User: The target is glutathione disulfide reductase: MLWQVALAEGHALADTLYNNLPRTADHTNVPSAVFTSPPVSCVGYTETQARQVYGEIDVYVSKFTPLRHTLSKRDEKTFMKLIVDRKTDRVVGAHMVGADAPEIIQGVAIAVKCGATKKQFDSTVGIHPSAAEEFVTMRTKRE

The starting minibinder is: MSKAERIAAVEEMRAYLDRKLTYLAQALERIGSRGSLRLARRLYRIPTLVSYAAYEAIRRIRAQ

The two are predicted to dock like this:
Amino acid sequence: MLWQVALAEGHALADTLYNNLPRTADHTNVPSAVFTSPPVSCVGYTETQARQVYGEIDVYVSKFTPLRHTLSKRDEKTFMKLIVDRKTDRVVGAHMVGADAPEIIQGVAIAVKCGATKKQFDSTVGIHPSAAEEFVTMRTKRE
Amino acid sequence: MSKAERIAAVEEMRAYLDRKLTYLAQALERIGSRGSLRLARRLYRIPTLVSYAAYEAIRRIRAQ
């Protein structure tokens, strides 16, 4: 009950702020990183932004233990997310948590900026072994 | 609660946080000050961490 009330109140506040402020130019295609441990990096849209702009989207997720951590026995996982506009098949967002996230997302950002499709991602031969190859082998949609 | 209901609840929470954090970040971008832009960039990354946590929670439920 308290959770449902908090959801409604938070949603109403966000809608009020959103509707009363003018829209700005979309600068989300700029790649960015936060150098936490592990680092977080992304390019393109959040799921919410992508749904606002494109409507129907597909979200692909993957979580795995990178080879480096397997050999070192660290229990740190890498997480990847791709957001795809269902109508055009374009990858409109890429997100990563993991040791190499800034470096990998920097490369992926070029493809996203150029309008690469999920099909084009999937047709790219991955460099094995690498954490980055997962971005071209993701097949599991979330839901 | 069934496994399916528990998984749906985790995804509902993930989606809620993604939506609210994104809306807040967008509002901060519209203000456009140096401080509000810096905070907005940080906030856009939090939904990625929430997705990370949600993925692990769902895997644990499925394994039970």
């Amino acid at each position: 009950m308290l959770w449902q009330v908090a959801l409604a109140e938070g949603h109403a506040l966000a809608d009020t702020l959103y509707n009363n402020l003018p829209r700005t130019a979309d600068h989300t295609n700029v790649p960015s990183a936060v150098f936490t441990s592990p680092p977080v990096s992304c390019v393109g849209y959040t799921e919410t932004q992508a749904r606002q702009v494109y409507g129907e989207i597909d979200v692909y997720v993957s979580k795995f233990t990178p080879l480096r951590h397997t050999l070192s026995k660290r229990d740190e996982k890498t997480f990847m997310k791709l957001i795809v506009d269902r109508k055009t098949d374009r990858v409109v967002g890429a997100h990563m948590v993991g040791a190499d996230a800034p470096e990998i997302i920097q490369g992926v950002a070029i493809a996203v900026k150029c309008g690469a499709t999920k099909k084009q991602f999937d047709s790219t031969v991955g460099i094995h072994p690498s954490a980055a190859e997962e971005f071209v082998t993701m097949r599991t949609k979330r839901e | 609660m069934s496994k399916a209901e528990r998984i749906a609840a985790v995804e509902e929470m993930r989606a809620y946080l993604d939506r609210k954090l994104t809306y807040l970040a967008q509002a901060l971008e519209r203000i456009g000050s140096r401080g509000s832009l810096r905070l907005a960039r940080r906030l856009y990354r939090i939904p990625t961490l929430v997705s990370y946590a949600a993925y692990e929670a769902i895997r644990r439920i499925r394994a039970q």

Advisor: All structures and binding outcomes here are computed predictions, not experimental measurements.

User: The first variant makes the binder edits Asp18Arg, Tyr23Glu, Ser51Asp and Glu56Arg. Asp18 hydrogen-bonds to target Thr48, which Tyr23 also touches; Ser51 contacts target Phe79 and Lys81; Glu56 salt-bridges target Lys63. Is binding impaired?

Advisor: Yes, predicted binding is severely impaired, with no reliable pose. Arg56 would face a positive lysine, one possible cause. The start remains the parent, the design that receives further edits.

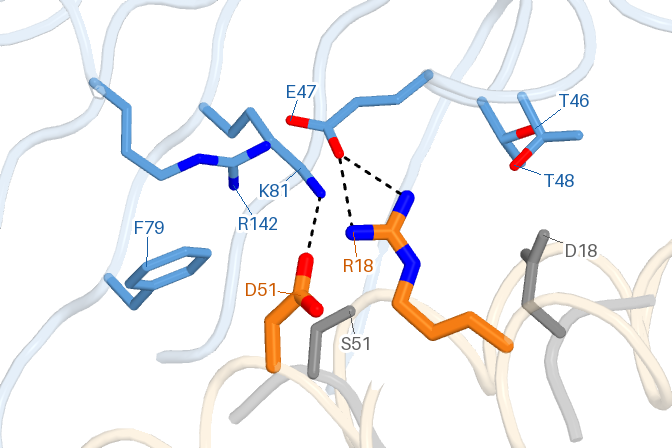
Asp18Arg and Ser51Asp near target Thr48 and Lys81, with old side chains gray, new ones orange and target residues blue. These views use one predicted model apiece and draw its polar contacts as dashes; the text counts only contacts that most of the models share.

User: Report the expected outcome of Glu12Ile, Glu29Leu, Arg30Met and Tyr52Met. Neither glutamate has a steady partner, Arg30 hydrogen-bonds to target Pro22's backbone, and Tyr52 lies against target Lys63 and Phe79.

Advisor: Likely far weaker than the parent. No dependable pose emerges, perhaps because methionine replaces neither arginine's hydrogen bonding nor tyrosine's ring.

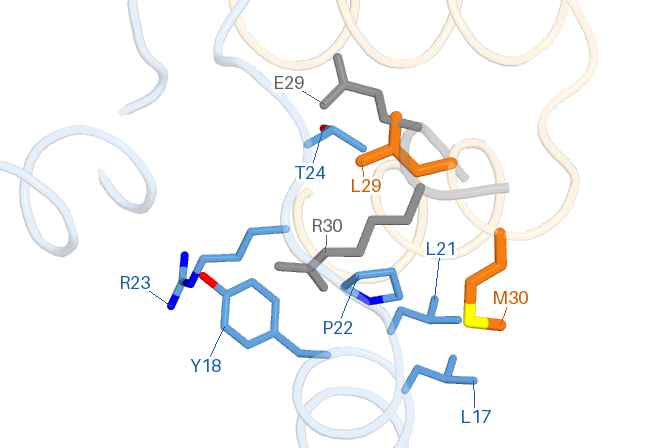
Arg30Met and Glu29Leu, overlaid on the parent's pose near target Leu21 and Pro22.

User: Do Lys20Tyr, Thr22Tyr, Ala27Phe and Glu29Asn improve complementarity? Lys20 touches target His11, Thr22 hydrogen-bonds to target Thr46, Ala27 grazes target Leu17 and Leu21, and Glu29 is unengaged.

Advisor: No, modelled binding worsens greatly, and the binder's placement is uncertain. The added rings may crowd the interface.

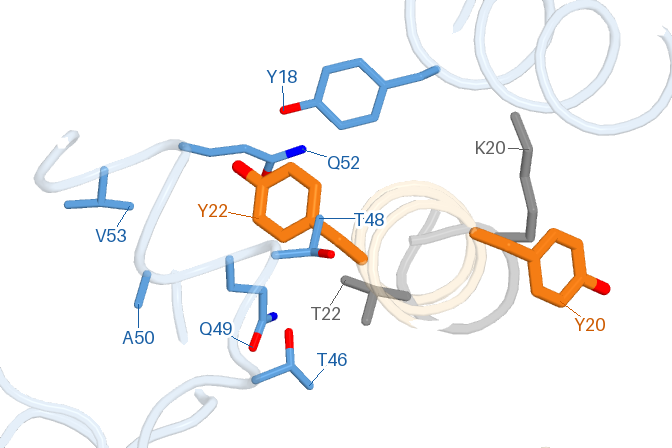
Thr22Tyr and Lys20Tyr, overlaid on the parent's pose near target Thr46 and Gln49.

User: Do Glu11Ala and Met13Pro leave affinity intact? Glu11 salt-bridges target Arg142, while Met13 makes no lasting contact.

Advisor: No, predicted affinity drops, without a trustworthy pose. Alanine cannot form the bridge, and proline probably disturbs the binder's first helix.

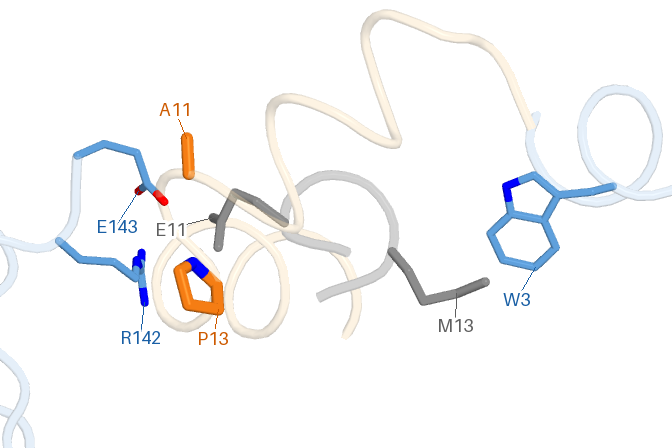
Met13Pro and Glu11Ala, overlaid on the parent's pose near target Trp3 and Arg142.

User: Is binding worse or better with Tyr16Phe and Glu56Gln? Tyr16 rests on target Leu7, and Glu56 pairs with target Lys63.

Advisor: Much worse in the prediction, with no settled pose. Both edits roughly preserve shape, suggesting that the lost hydroxyl or charge matters.

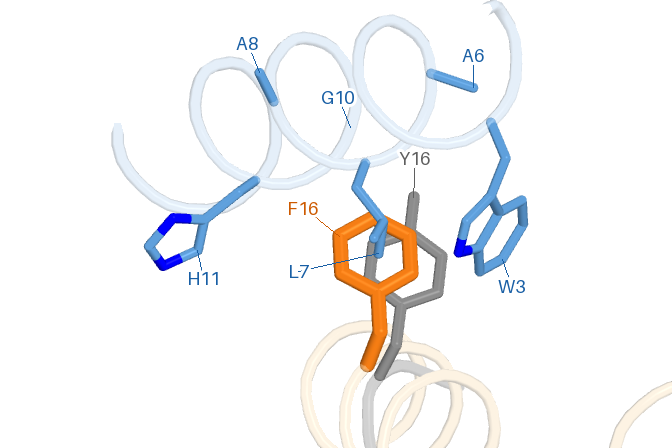
Tyr16Phe, overlaid on the parent's pose near target Leu7 and His11.

User: Say whether Met13Gln and Pro47Ile hurt or help. Met13 has no steady partner, and Pro47 only brushes target Lys81.

Advisor: They help predicted binding greatly, and this variant becomes the parent. The binder shifts: Ile47 meets target Thr46, Gln13 grazes target Leu13, and Arg45 leaves target Ser32, Ala33 and Val34. Proline lacks the backbone hydrogen that helices use for bonding, so replacing it plausibly steadies the second helix, though neither edit is tested alone.

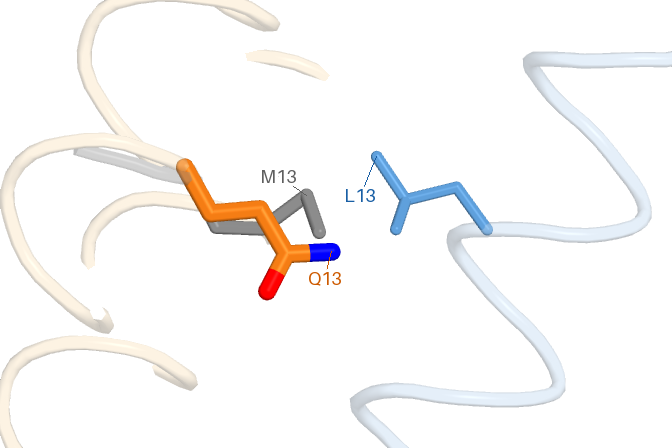
Met13Gln near target Leu13, with the earlier binder overlaid on the new pose.

User: Is binding impaired by Leu43Gly and Glu56Asn? Leu43 has no stable contact, and Glu56 still bridges to target Lys63.

Advisor: Yes, computed binding is impaired. The pose moves, Gly43 skims target Leu13 and Leu17, and Asn56 hydrogen-bonds to target Lys63. That neutral bond may be a poor substitute, and glycine may loosen the helix.

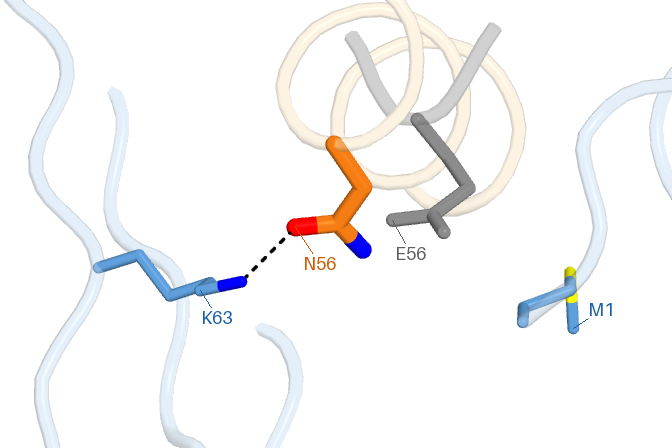
Glu56Asn near target Met1 and Lys63.

User: Report the expected outcome of Tyr23Phe, Gln26Leu, Thr48Ile and Ser51Asp. Tyr23 touches target Thr48, while binder Gln26, Thr48 and Ser51 hydrogen-bond to target Gln52, His95 and Lys81, respectively.

Advisor: Likely improved, making this the parent. Phe23 contacts target Thr48 and Gln52, and Leu26 meets target Gln49. Ile48 gives up the hydrogen bond but nestles among target Val40, Cys42, Phe79 and His95. Asp51 salt-bridges target Lys81, although near the negative target Glu47. Broader nonpolar packing may contribute.

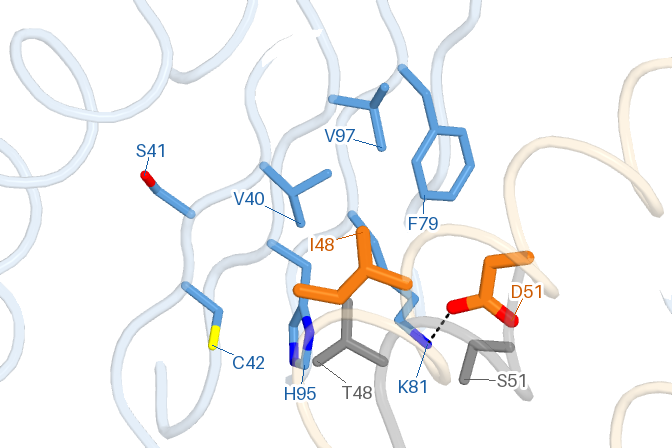
Thr48Ile and Ser51Asp near target Cys42, Lys81 and His95.

User: Do Gln13Met and Ile48Thr improve complementarity? Gln13 now lies against target Trp3 and Leu7, and Ile48 fills the patch around target Val40.

Advisor: No, predicted binding worsens. In a shifted pose, Met13 touches target Gly10, and binder Thr48 regains its bond to target His95 but loses Cys42 and Phe79. Reduced packing along both helices may be responsible.

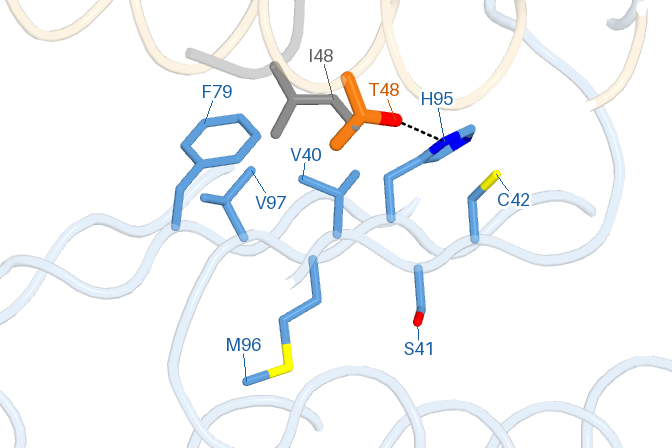
Ile48Thr near target Val40, Cys42 and His95.

User: Do Leu26Glu and Ile48Thr leave affinity intact? Leu26 leans on target Gln49, and Ile48 occupies that same patch.

Advisor: No, expected affinity drops. Glu26 and binder Thr48 hydrogen-bond to target Gln49 and His95, respectively, but apparently cannot offset the packing lost at binder positions 23 and 48.

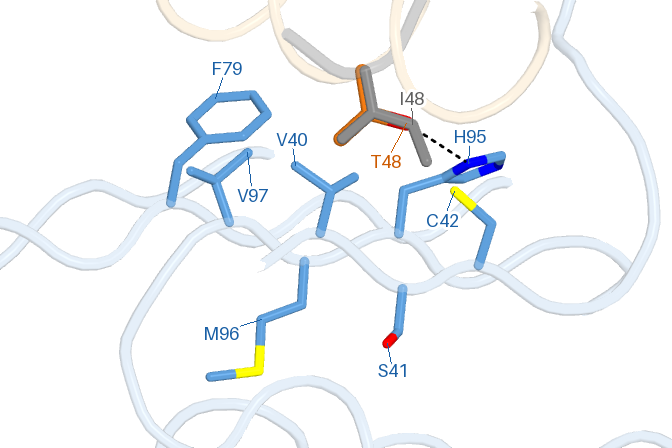
Ile48Thr near target Phe79, His95 and Val97.

User: Is binding worse or better with Tyr16Ala, Lys20Arg, Leu21Val and Leu28Phe? Binder Tyr16, Leu21 and Leu28 touch target His11, Ala14 and Leu21, respectively; Lys20 is now unengaged.

Advisor: Far worse, as modelled. Arg20 gains a salt bridge to target Asp15 and Phe28 packs more widely, but Ala16 and Val21 lose contact, as does Phe23. Those losses seem to outweigh the gains.

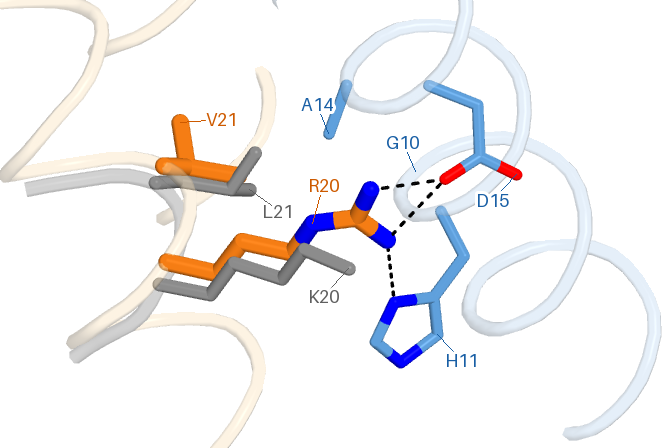
Lys20Arg and Leu21Val near target His11, Ala14 and Asp15.

User: Say whether Asp18Leu, Phe23Gln, Arg42Glu and Asp51Leu hurt or help. Asp18 and Phe23 engage target Thr48, Arg42 touches target Val30, and Asp51 pairs with target Lys81.

Advisor: They hurt predicted binding badly, leaving no reliable pose. Leucine cannot reproduce either aspartate's polar bonds, a plausible part of the cost.

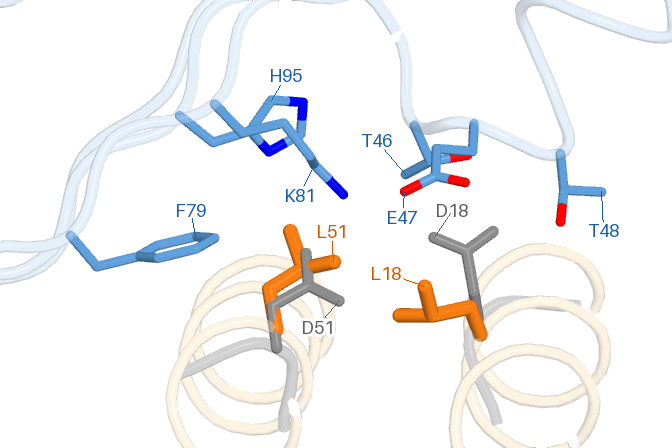
Asp18Leu and Asp51Leu, overlaid on the parent's pose near target Thr48 and Lys81.

User: Is binding impaired by Arg14Lys and Glu56Tyr? Arg14 salt-bridges target Glu47, as Glu56 does target Lys63.

Advisor: Yes, computed binding is heavily impaired, and the pose is unresolved. Tyrosine removes a charge, and lysine may not match arginine's reach and hydrogen bonding.

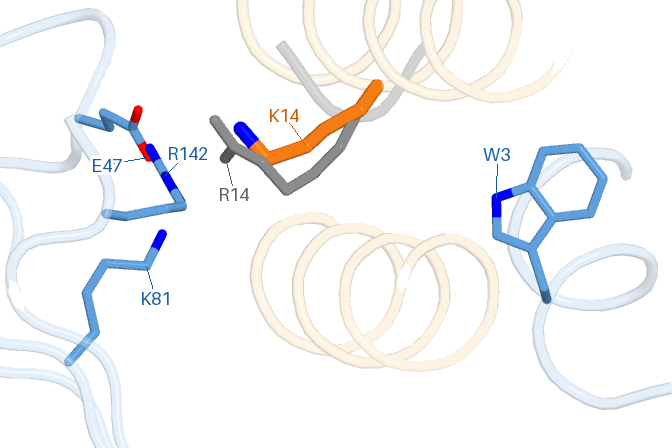
Arg14Lys near target Glu47, Lys81 and Arg142.

User: Report the expected outcome of Gln13Met, Ile48Thr, Asp51Ser and Arg59Glu. Gln13 touches target Trp3 and Leu7, Ile48 covers the target's Val40 patch, Asp51 bridges to target Lys81, and Arg59 has no steady partner.

Advisor: Likely improved, so this becomes the parent. The binder repositions, with Met13 grazing target Leu13 and binder Thr48 bonding to target His95. Ser51 hydrogen-bonds to target Lys81 without repelling target Glu47. Glu59, Arg6 and Glu11 gain salt bridges to target Lys63, Glu9 and Arg142, respectively. Since Gln13Met and Ile48Thr fare worse by themselves, the benefit appears to depend on Asp51Ser, Arg59Glu or both.

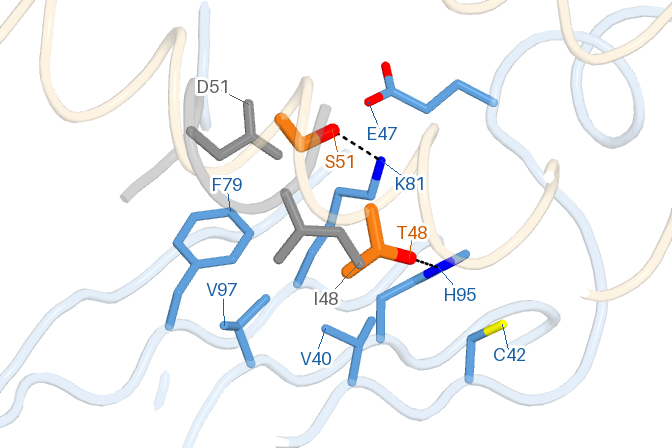
Ile48Thr and Asp51Ser near target Glu47, Lys81 and His95.

User: Do Ala9Tyr, Glu12Trp, Met13Trp and Arg14Lys improve complementarity? Ala9 sits against target Val5, Glu12 and Met13 skim target Leu2 and Leu13, and Arg14 engages target Glu47 and Arg142.

Advisor: No, predicted binding worsens sharply. Lys14 keeps the bridge to target Glu47 but no longer packs against target Arg142. None of the new rings finds steady contact, and their bulk may explain the accompanying shift in pose.

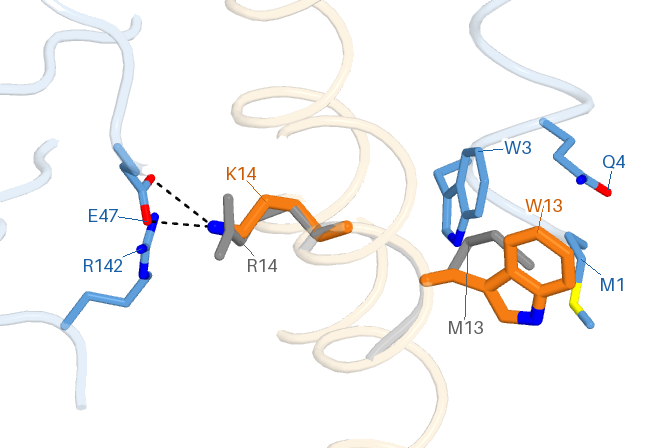
Arg14Lys and Met13Trp near target Trp3 and Glu47, with the earlier binder overlaid on the new pose.

User: Do Met1Val, Asp18His, Ser51Ile and Arg60Thr leave affinity intact? Binder Met1 touches target Met1 and Val5, Asp18 and Ser51 bond to target Thr48 and Lys81, and Arg60 brushes target Ala12 and Thr16.

Advisor: No, expected affinity falls steeply, with no dependable placement. Disrupted hydrogen bonds at binder positions 18 and 51 are a possible cause.

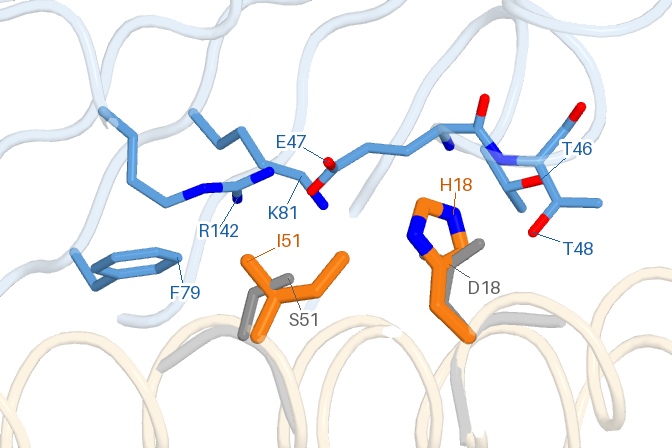
Ser51Ile and Asp18His, overlaid on the parent's pose near target Thr48 and Lys81.

User: Is binding worse or better with Arg45Glu, Ser51Asp, Ala53Gly and Ala57Ser? Arg45 touches target Val40, Ser51 bonds to target Lys81, Ala53 tucks against target Leu13, Thr16 and Leu17, and Ala57 is unengaged.

Advisor: Worse in the prediction. Glu45 still touches target Val40, and Asp51 bridges to target Lys81 near Glu47. Gly53 and Ser57 make no steady contact, and Arg6 and Glu11 lose their bridges as the pose moves. Lost alanine packing and charge repulsion may both contribute.

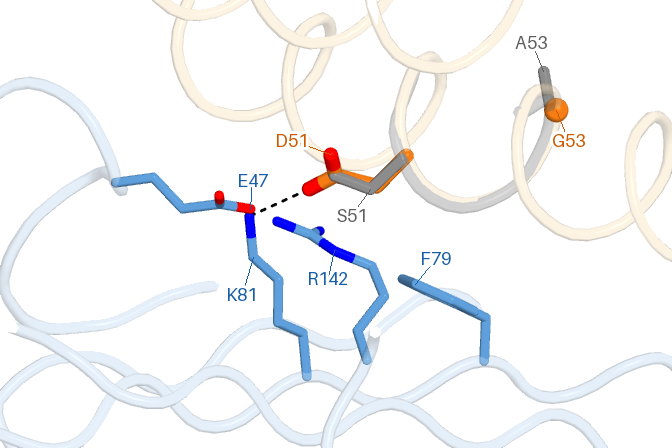
Ser51Asp and Ala53Gly with target Glu47, Phe79 and Lys81, the earlier binder overlaid on the new pose.

User: Which design ranks highest, and what does this target want?

Advisor: The best design, predicted to bind far better than the start, carries Tyr23Phe, Gln26Leu, Pro47Ile and Arg59Glu: MSKAERIAAVEEMRAYLDRKLTFLALALERIGSRGSLRLARRLYRIITLVSYAAYEAIERIRAQ

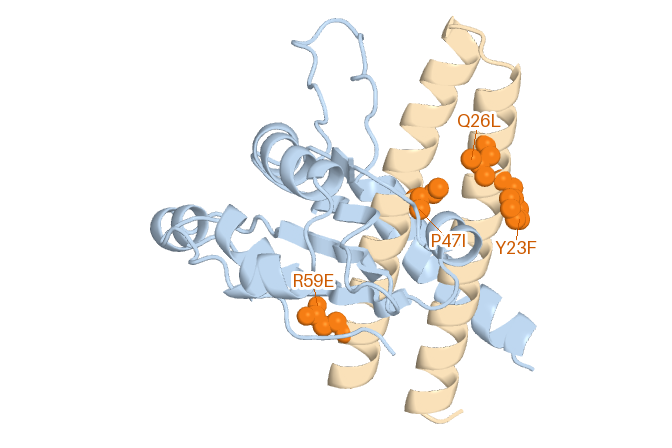
The final complex, with the target pale blue, the binder pale orange and side chains that differ from the start as orange spheres.

Because the edits come in groups, preferences at single positions are inferences. On the binder's first helix, the predictions favor Glu11 and Arg14 opposite target Arg142 and Glu47, and Asp18 and Thr22 hydrogen-bonding to target Thr48 and Thr46. Nonpolar Phe23 and Leu26 pack alongside.

On the second helix, they favor Ile47 against target Thr46, Ala53 against target Leu13 and Leu17, aromatic Tyr52 and Tyr55 over target Phe79, and acidic Glu56 and Glu59 beside target Lys63. Binder positions 48 and 51 seem to depend on context: isoleucine with aspartate and threonine with serine both appear in improved variants, whereas threonine with aspartate never does.

The predictions disfavor variants that put proline or glycine within the helices, load the first helix with bulky rings, or replace binder Arg14, Asp18 or Glu56.